Target, an N-acetyltransferase domain-containing protein: MVVALQRVPESEKEILRNLYALYLHDLSKFTANIKIGADGFFEYEDLHMLWKNDGITPYFIKMNHSIVGFLLLLERPFLKKENDFGINDIFILNQYKGKGIGKQVIENLLEEKRGQYFVIELIKNVPAVTFWKKVYRELNIKFDERKQIIDDEECLVQTFKI

Starting binder, a 124-residue nanobody: QVQLVESGGGLVQAGGSLRLSCAASRRISGNDIMAWFRQAPGKEREFVAKIRWSDGSTTYGDSVKGRFTISRDNAEYLVYLQMDSLKPEDTAVYYCAALLILRRLPEDYVEWYWGQGTQVTVSS

Residues are numbered sequentially along each chain, not by an antibody scheme. The site combines a hydrophobic surface (target Met49, Leu74, Phe78, Phe118, Ile120 and Ile150) with acidic residues, including Glu45, Asp46, Asp89 and Asp151. The starting binder engages it mainly through CDR3. Every structure and binding effect here is computed, not measured. Each mutant is built on the baseline, the best design so far.

## Mutant 1: P106E and Y109N

Carrying P106E and Y109N, the complex is predicted to be far less stable than the baseline. Binder Pro106 rests on target Ile120 and Ile150, while Tyr109 lies against Phe118 and hydrogen-bonds to Arg146. The mutant has no reliable pose. Both mutations put polar groups against hydrophobic surface, so either could be responsible.

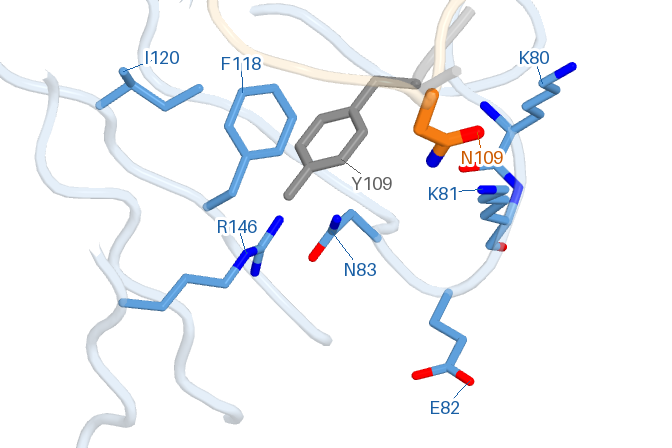
Y109N laid onto the earlier pose near target Phe118 and Arg146, with the old side chain gray, the new one orange and target residues blue. In every panel, a dashed line is a polar contact in that particular model; the discussion ignores those that don't recur across predictions.

## Mutant 2: L102E

With L102E, modelled binding ends up much worse. Binder Leu102 sits among target Asp46, Met49, Leu74 and Phe78, and the mutant cannot be placed with confidence. A carboxylate is probably costly to bury here, especially beside Asp46.

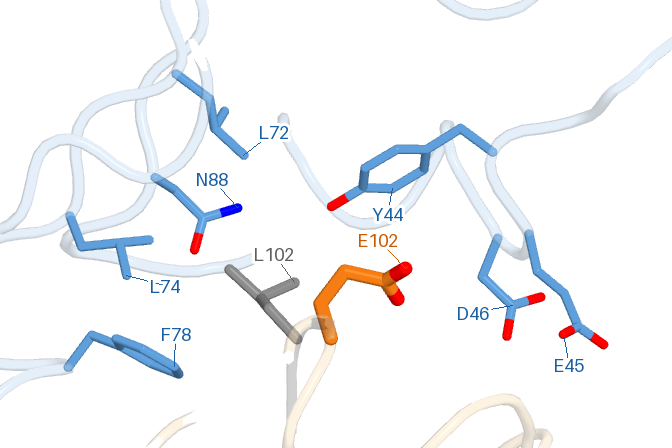
L102E near target Asp46, Leu74 and Phe78.

## Mutant 3: V110W

The next mutation is V110W, and the predicted outcome is a steep decline. Binder Val110 leans on target Phe78. No dependable pose emerges with tryptophan, whose indole may be too bulky for this spot.

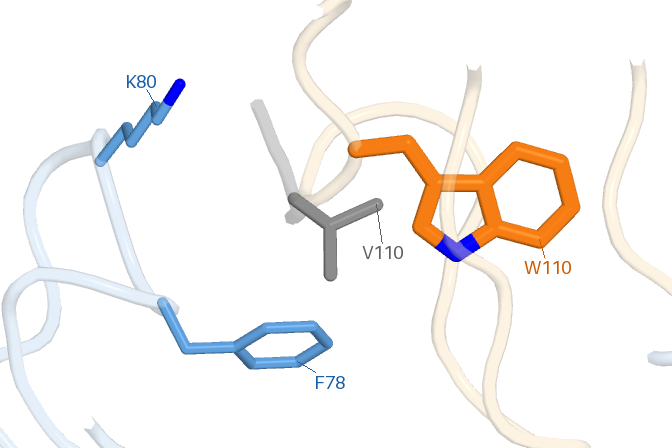
V110W beside target Phe78 and Lys80.

## Mutant 4: S29R

When S29R goes into CDR1, predicted affinity holds. Binder Ser29 only grazes target Glu45, whereas arginine hydrogen-bonds to that residue's backbone. The new bond brings no evident benefit, perhaps because water competes for it.

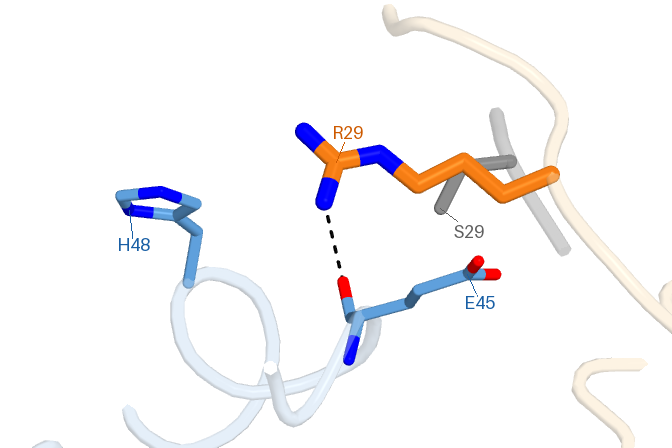
S29R near target Glu45 and His48.

## Mutant 5: L102T

L102T gives a tighter predicted binder and becomes the baseline. Binder Thr102 keeps leucine's contact with target Met49, gives up Asp46, Leu74 and Phe78, and hydrogen-bonds to Asn88. Elsewhere, binder Asn31 gains hydrogen bonds to target Glu45 and Asp46, while binder Gln1 and Glu111 lose backbone bonds. A small, neutral hydroxyl seems to suit the polar edge of this patch, though the wider rearrangement may also contribute.

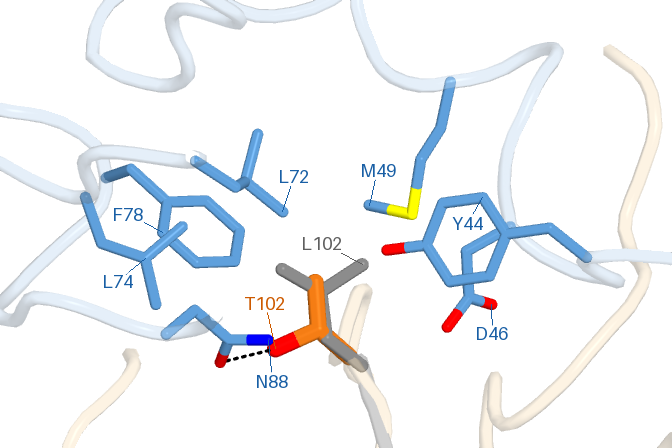
L102T among target Met49, Leu74, Phe78 and Asn88.

## Mutant 6: Y109H

The binder bearing Y109H falls far below the baseline in the predictions. Binder Tyr109 lies on target Phe118 and shares a backbone hydrogen bond with Lys80. Histidine yields no trustworthy pose, suggesting that its smaller, more polar ring is a poor partner for Phe118.

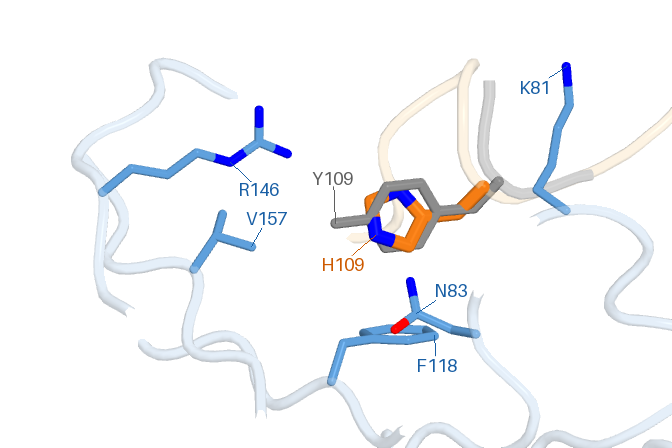
Y109H near target Phe118, Arg146 and Val157.

## Mutant 7: R52Y and P106V

With R52Y and P106V, the modelled complex appears much less stable. In the baseline, binder Arg52 of CDR2 forms a salt bridge with target Asp151, and Pro106 meets Ile120 and Ile150. The mutant's pose is unresolved. Losing either the charge pair or proline's hold on the loop shape could explain the result.

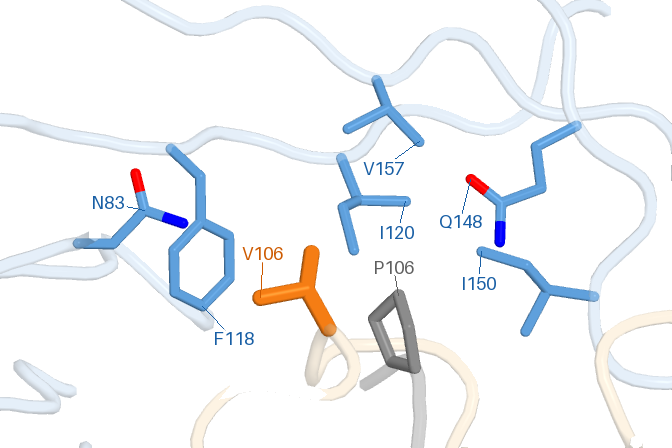
P106V near target Ile120, Gln148 and Ile150.

## Mutant 8: I101N and R103N

As for I101N with R103N, the binder is expected to bind worse. Binder Arg103 loses its salt bridge to target Glu45 and its backbone bond to Asp46, and Asn103 merely brushes Asn88. The light contacts of binder Ile101 fade too, and the pose shifts. The lost charge pair is a plausible cause, but neither mutation is tested alone.

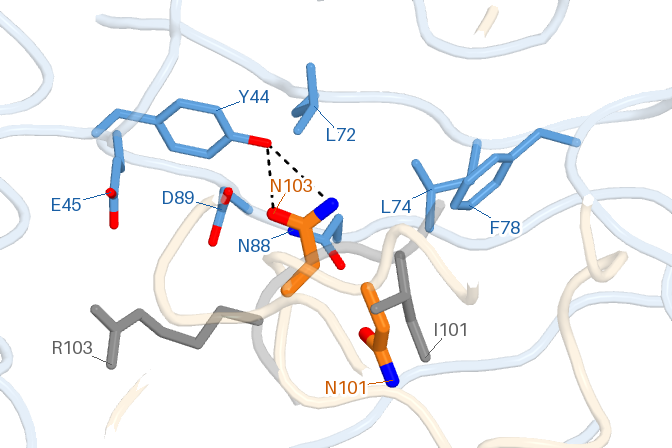
R103N and I101N near target Glu45, Phe78 and Asn88.

## Mutant 9: Y109F

Y109F brings a predicted improvement and joins L102T in the baseline. Binder Phe109 keeps the backbone bond to target Lys80 and the contact with Phe118, and adds Val157. The tyrosine had already lost its bond to Arg146 in the previous baseline, so removing the hydroxyl probably costs little and lets the ring settle against nonpolar surface. Binder Asn31 also switches from target Glu45 and Asp46 to Asp151.

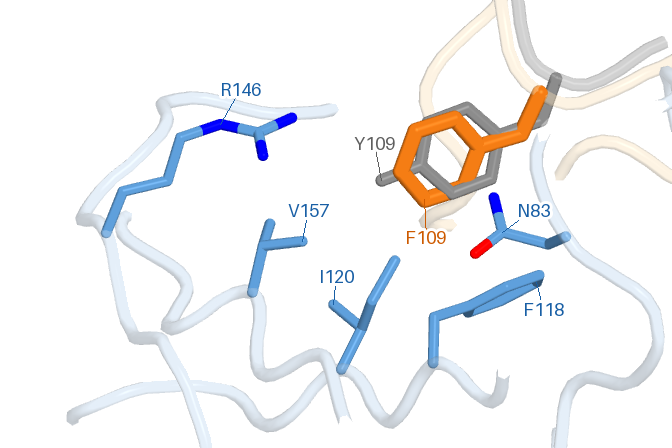
Y109F near target Phe118, Arg146 and Val157.

## Mutant 10: D32E

With D32E in CDR1, computed affinity stays about level. Binder Asp32 sits near the like charge of target Asp46, while Glu32 makes no lasting contact. Any relief from repulsion may be offset as neighbouring contacts reshuffle.

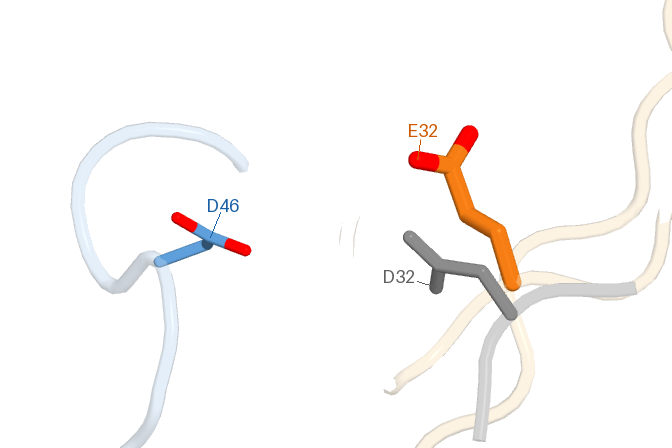
D32E near target Asp46.

## Mutant 11: D32S and L105F

D32S with L105F makes a far looser predicted binder. Binder Ser32 removes the negative charge near target Asp46, and Phe105 touches the same Leu74, Phe78 and Phe118 as leucine. Binder Asn31, Ile101 and Glu111 each lose contact with a partner. The larger ring may fit this pocket badly, although the serine cannot be ruled out.

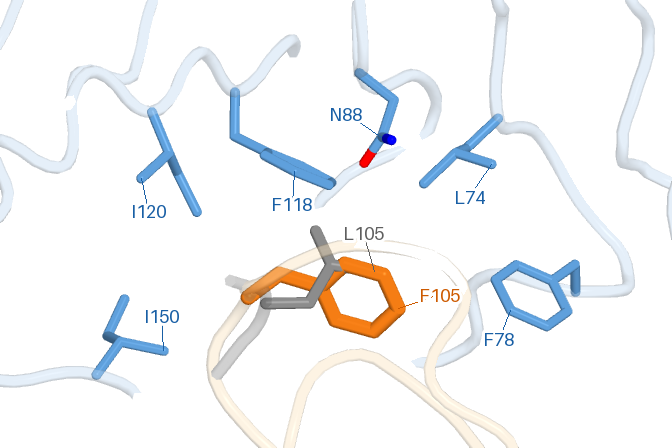
L105F among target Leu74, Phe78 and Phe118.

## Mutant 12: F109L and V110L

The binder with F109L and V110L is predicted to underperform the baseline. Binder Leu109 retains target Lys80 and Phe118 but no longer reaches Val157. Leu110 stays on Phe78, while binder Ile101 comes away from the target. Reduced coverage at 109 is a reasonable explanation, as is extra bulk at 110.

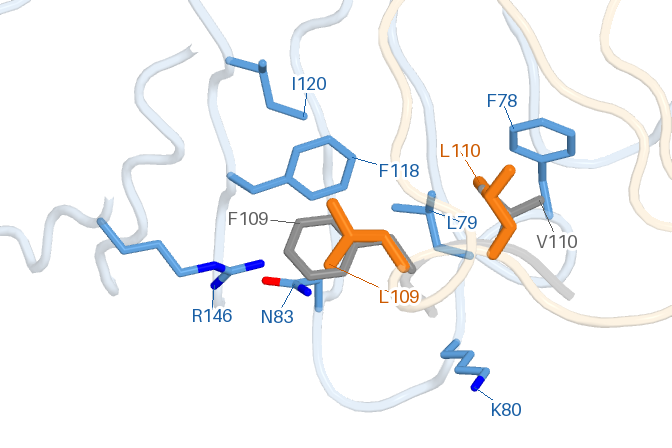
F109L and V110L near target Phe78, Lys80 and Phe118.

## Mutant 13: R26K and L105Y

Carrying R26K and L105Y, the complex is computed to be far less stable. Binder Lys26 lacks arginine's contact with target Met49. Tyr105 still meets Leu74, Phe78 and Phe118, so its contacts alone do not explain the drop. Both mutants with an aromatic at 105 fare badly, which hints at crowding, though each has a second mutation.

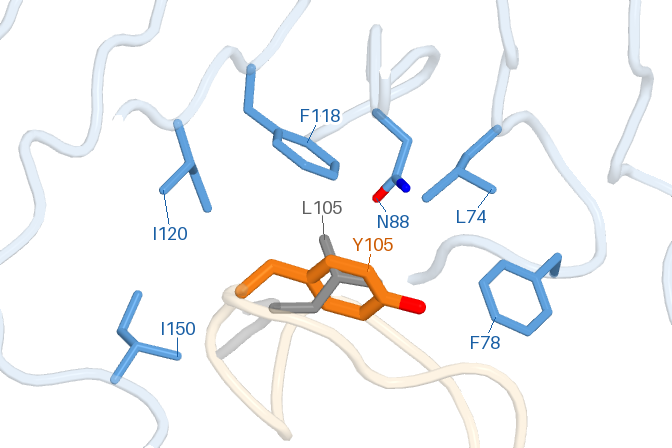
L105Y among target Leu74, Phe78 and Phe118.

## Mutant 14: S29Q and G30D

With S29Q and G30D, predicted binding is about as good as before. Binder Gln29 settles against target Glu45, while Asp30 loses the backbone hydrogen bond that glycine made to it. These effects may cancel, or this stretch of CDR1 may contribute little.

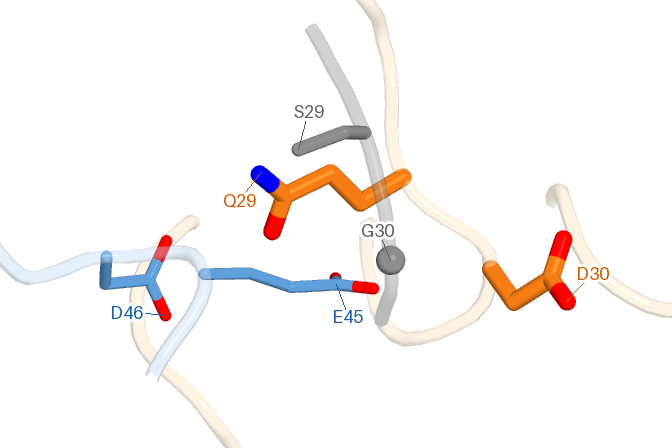
S29Q and G30D near target Glu45 and Asp46.

## Mutant 15: R26S

For R26S, the prediction is essentially no change. Binder residue 26 leaves target Met49 and binder Ile101 loses its contacts, while Thr102 regains its bond to target Asn88. Arg26 appears dispensable, which points to L105Y as the likelier problem in mutant 13.

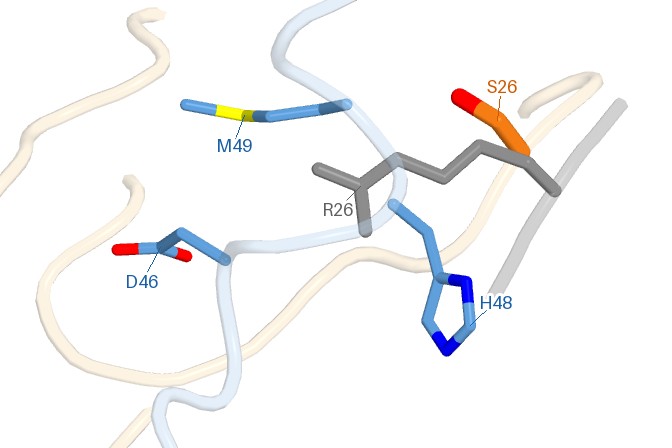
R26S near target Asp46, His48 and Met49.

## Mutant 16: E111G

When E111G goes into CDR3, predicted affinity falls sharply. Binder Glu111 lies against target Phe78 and Lys80 and makes a backbone hydrogen bond with Phe78. Glycine loses that bond and hardly reaches either residue. Removing the side chain probably both sacrifices packing and loosens the loop.

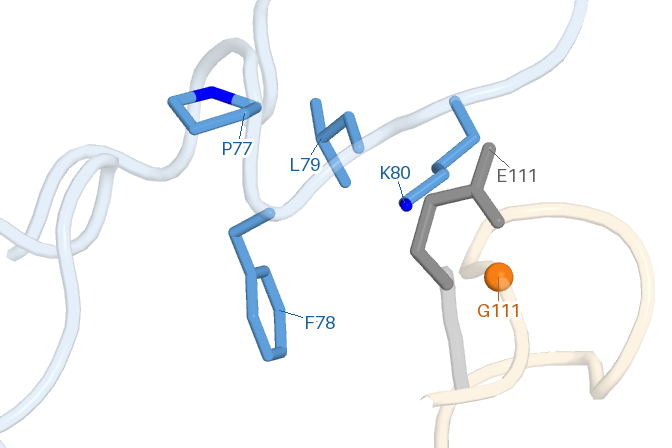
E111G beside target Phe78 and Lys80.

## Mutant 17: D32E and T102L

D32E with T102L gives a tighter predicted binder, and both mutations are kept. In the baseline, binder Thr102 only skims target Asp151, and restoring leucine recovers Asp46, Leu74 and Phe78. Binder Glu32 lightly touches Met49 instead of sitting by Asp46, which now hydrogen-bonds to binder Asn31. D32E alone is neutral on this baseline, so the gain probably comes from leucine or from the pairing. Given mutant 5, the preferred residue at 102 seems to depend on the rest of the binder.

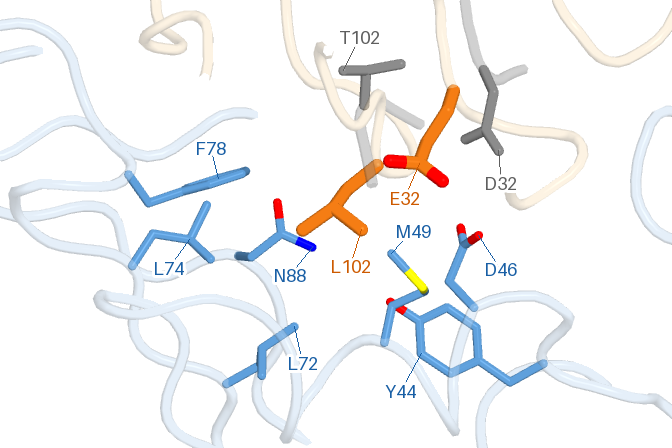
T102L and D32E near target Asp46, Met49, Leu74 and Phe78.

## The resulting design and the site's preferences

Mutant 17 is the best design overall. It differs from the start only by D32E and Y109F, has a confidently modelled interface, and is predicted to bind far better.

Final sequence: QVQLVESGGGLVQAGGSLRLSCAASRRISGNEIMAWFRQAPGKEREFVAKIRWSDGSTTYGDSVKGRFTISRDNAEYLVYLQMDSLKPEDTAVYYCAALLILRRLPEDFVEWYWGQGTQVTVSS

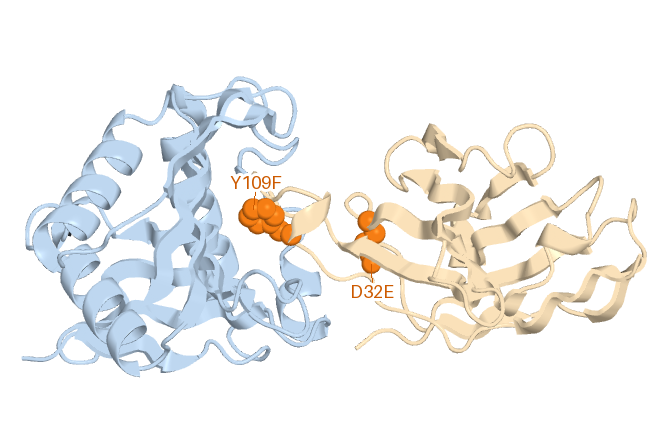
The whole final complex, with the target pale blue, the binder pale orange and the side chains that differ from the start as orange spheres.

The predictions favor a CDR3 that covers the target's hydrophobic surface with closely sized side chains. Binder Leu105 sits among target Leu74, Phe78 and Phe118, Pro106 on Ile120 and Ile150, and Val110 on Phe78. Position 109 does best with phenylalanine against Phe118 and Val157. Position 102 takes an uncharged residue, leucine or threonine depending on context.

Polar contacts complete the interface. Binder residues 109 and 111 bond through their backbones to target Lys80 and Phe78, with the Glu111 side chain resting on Lys80. Binder Arg104 forms a salt bridge with target Asp89 and hydrogen-bonds to Tyr23 in both the starting and final designs, though it is never varied. CDR1 positions 26, 29 and 30 appear tolerant.

The predictions argue against glutamate at 102, histidine at 109, tryptophan at 110 and glycine at 111. On the weaker evidence of double mutants, they also discourage aromatics at 105 and replacing Pro106, Arg52 or Arg103.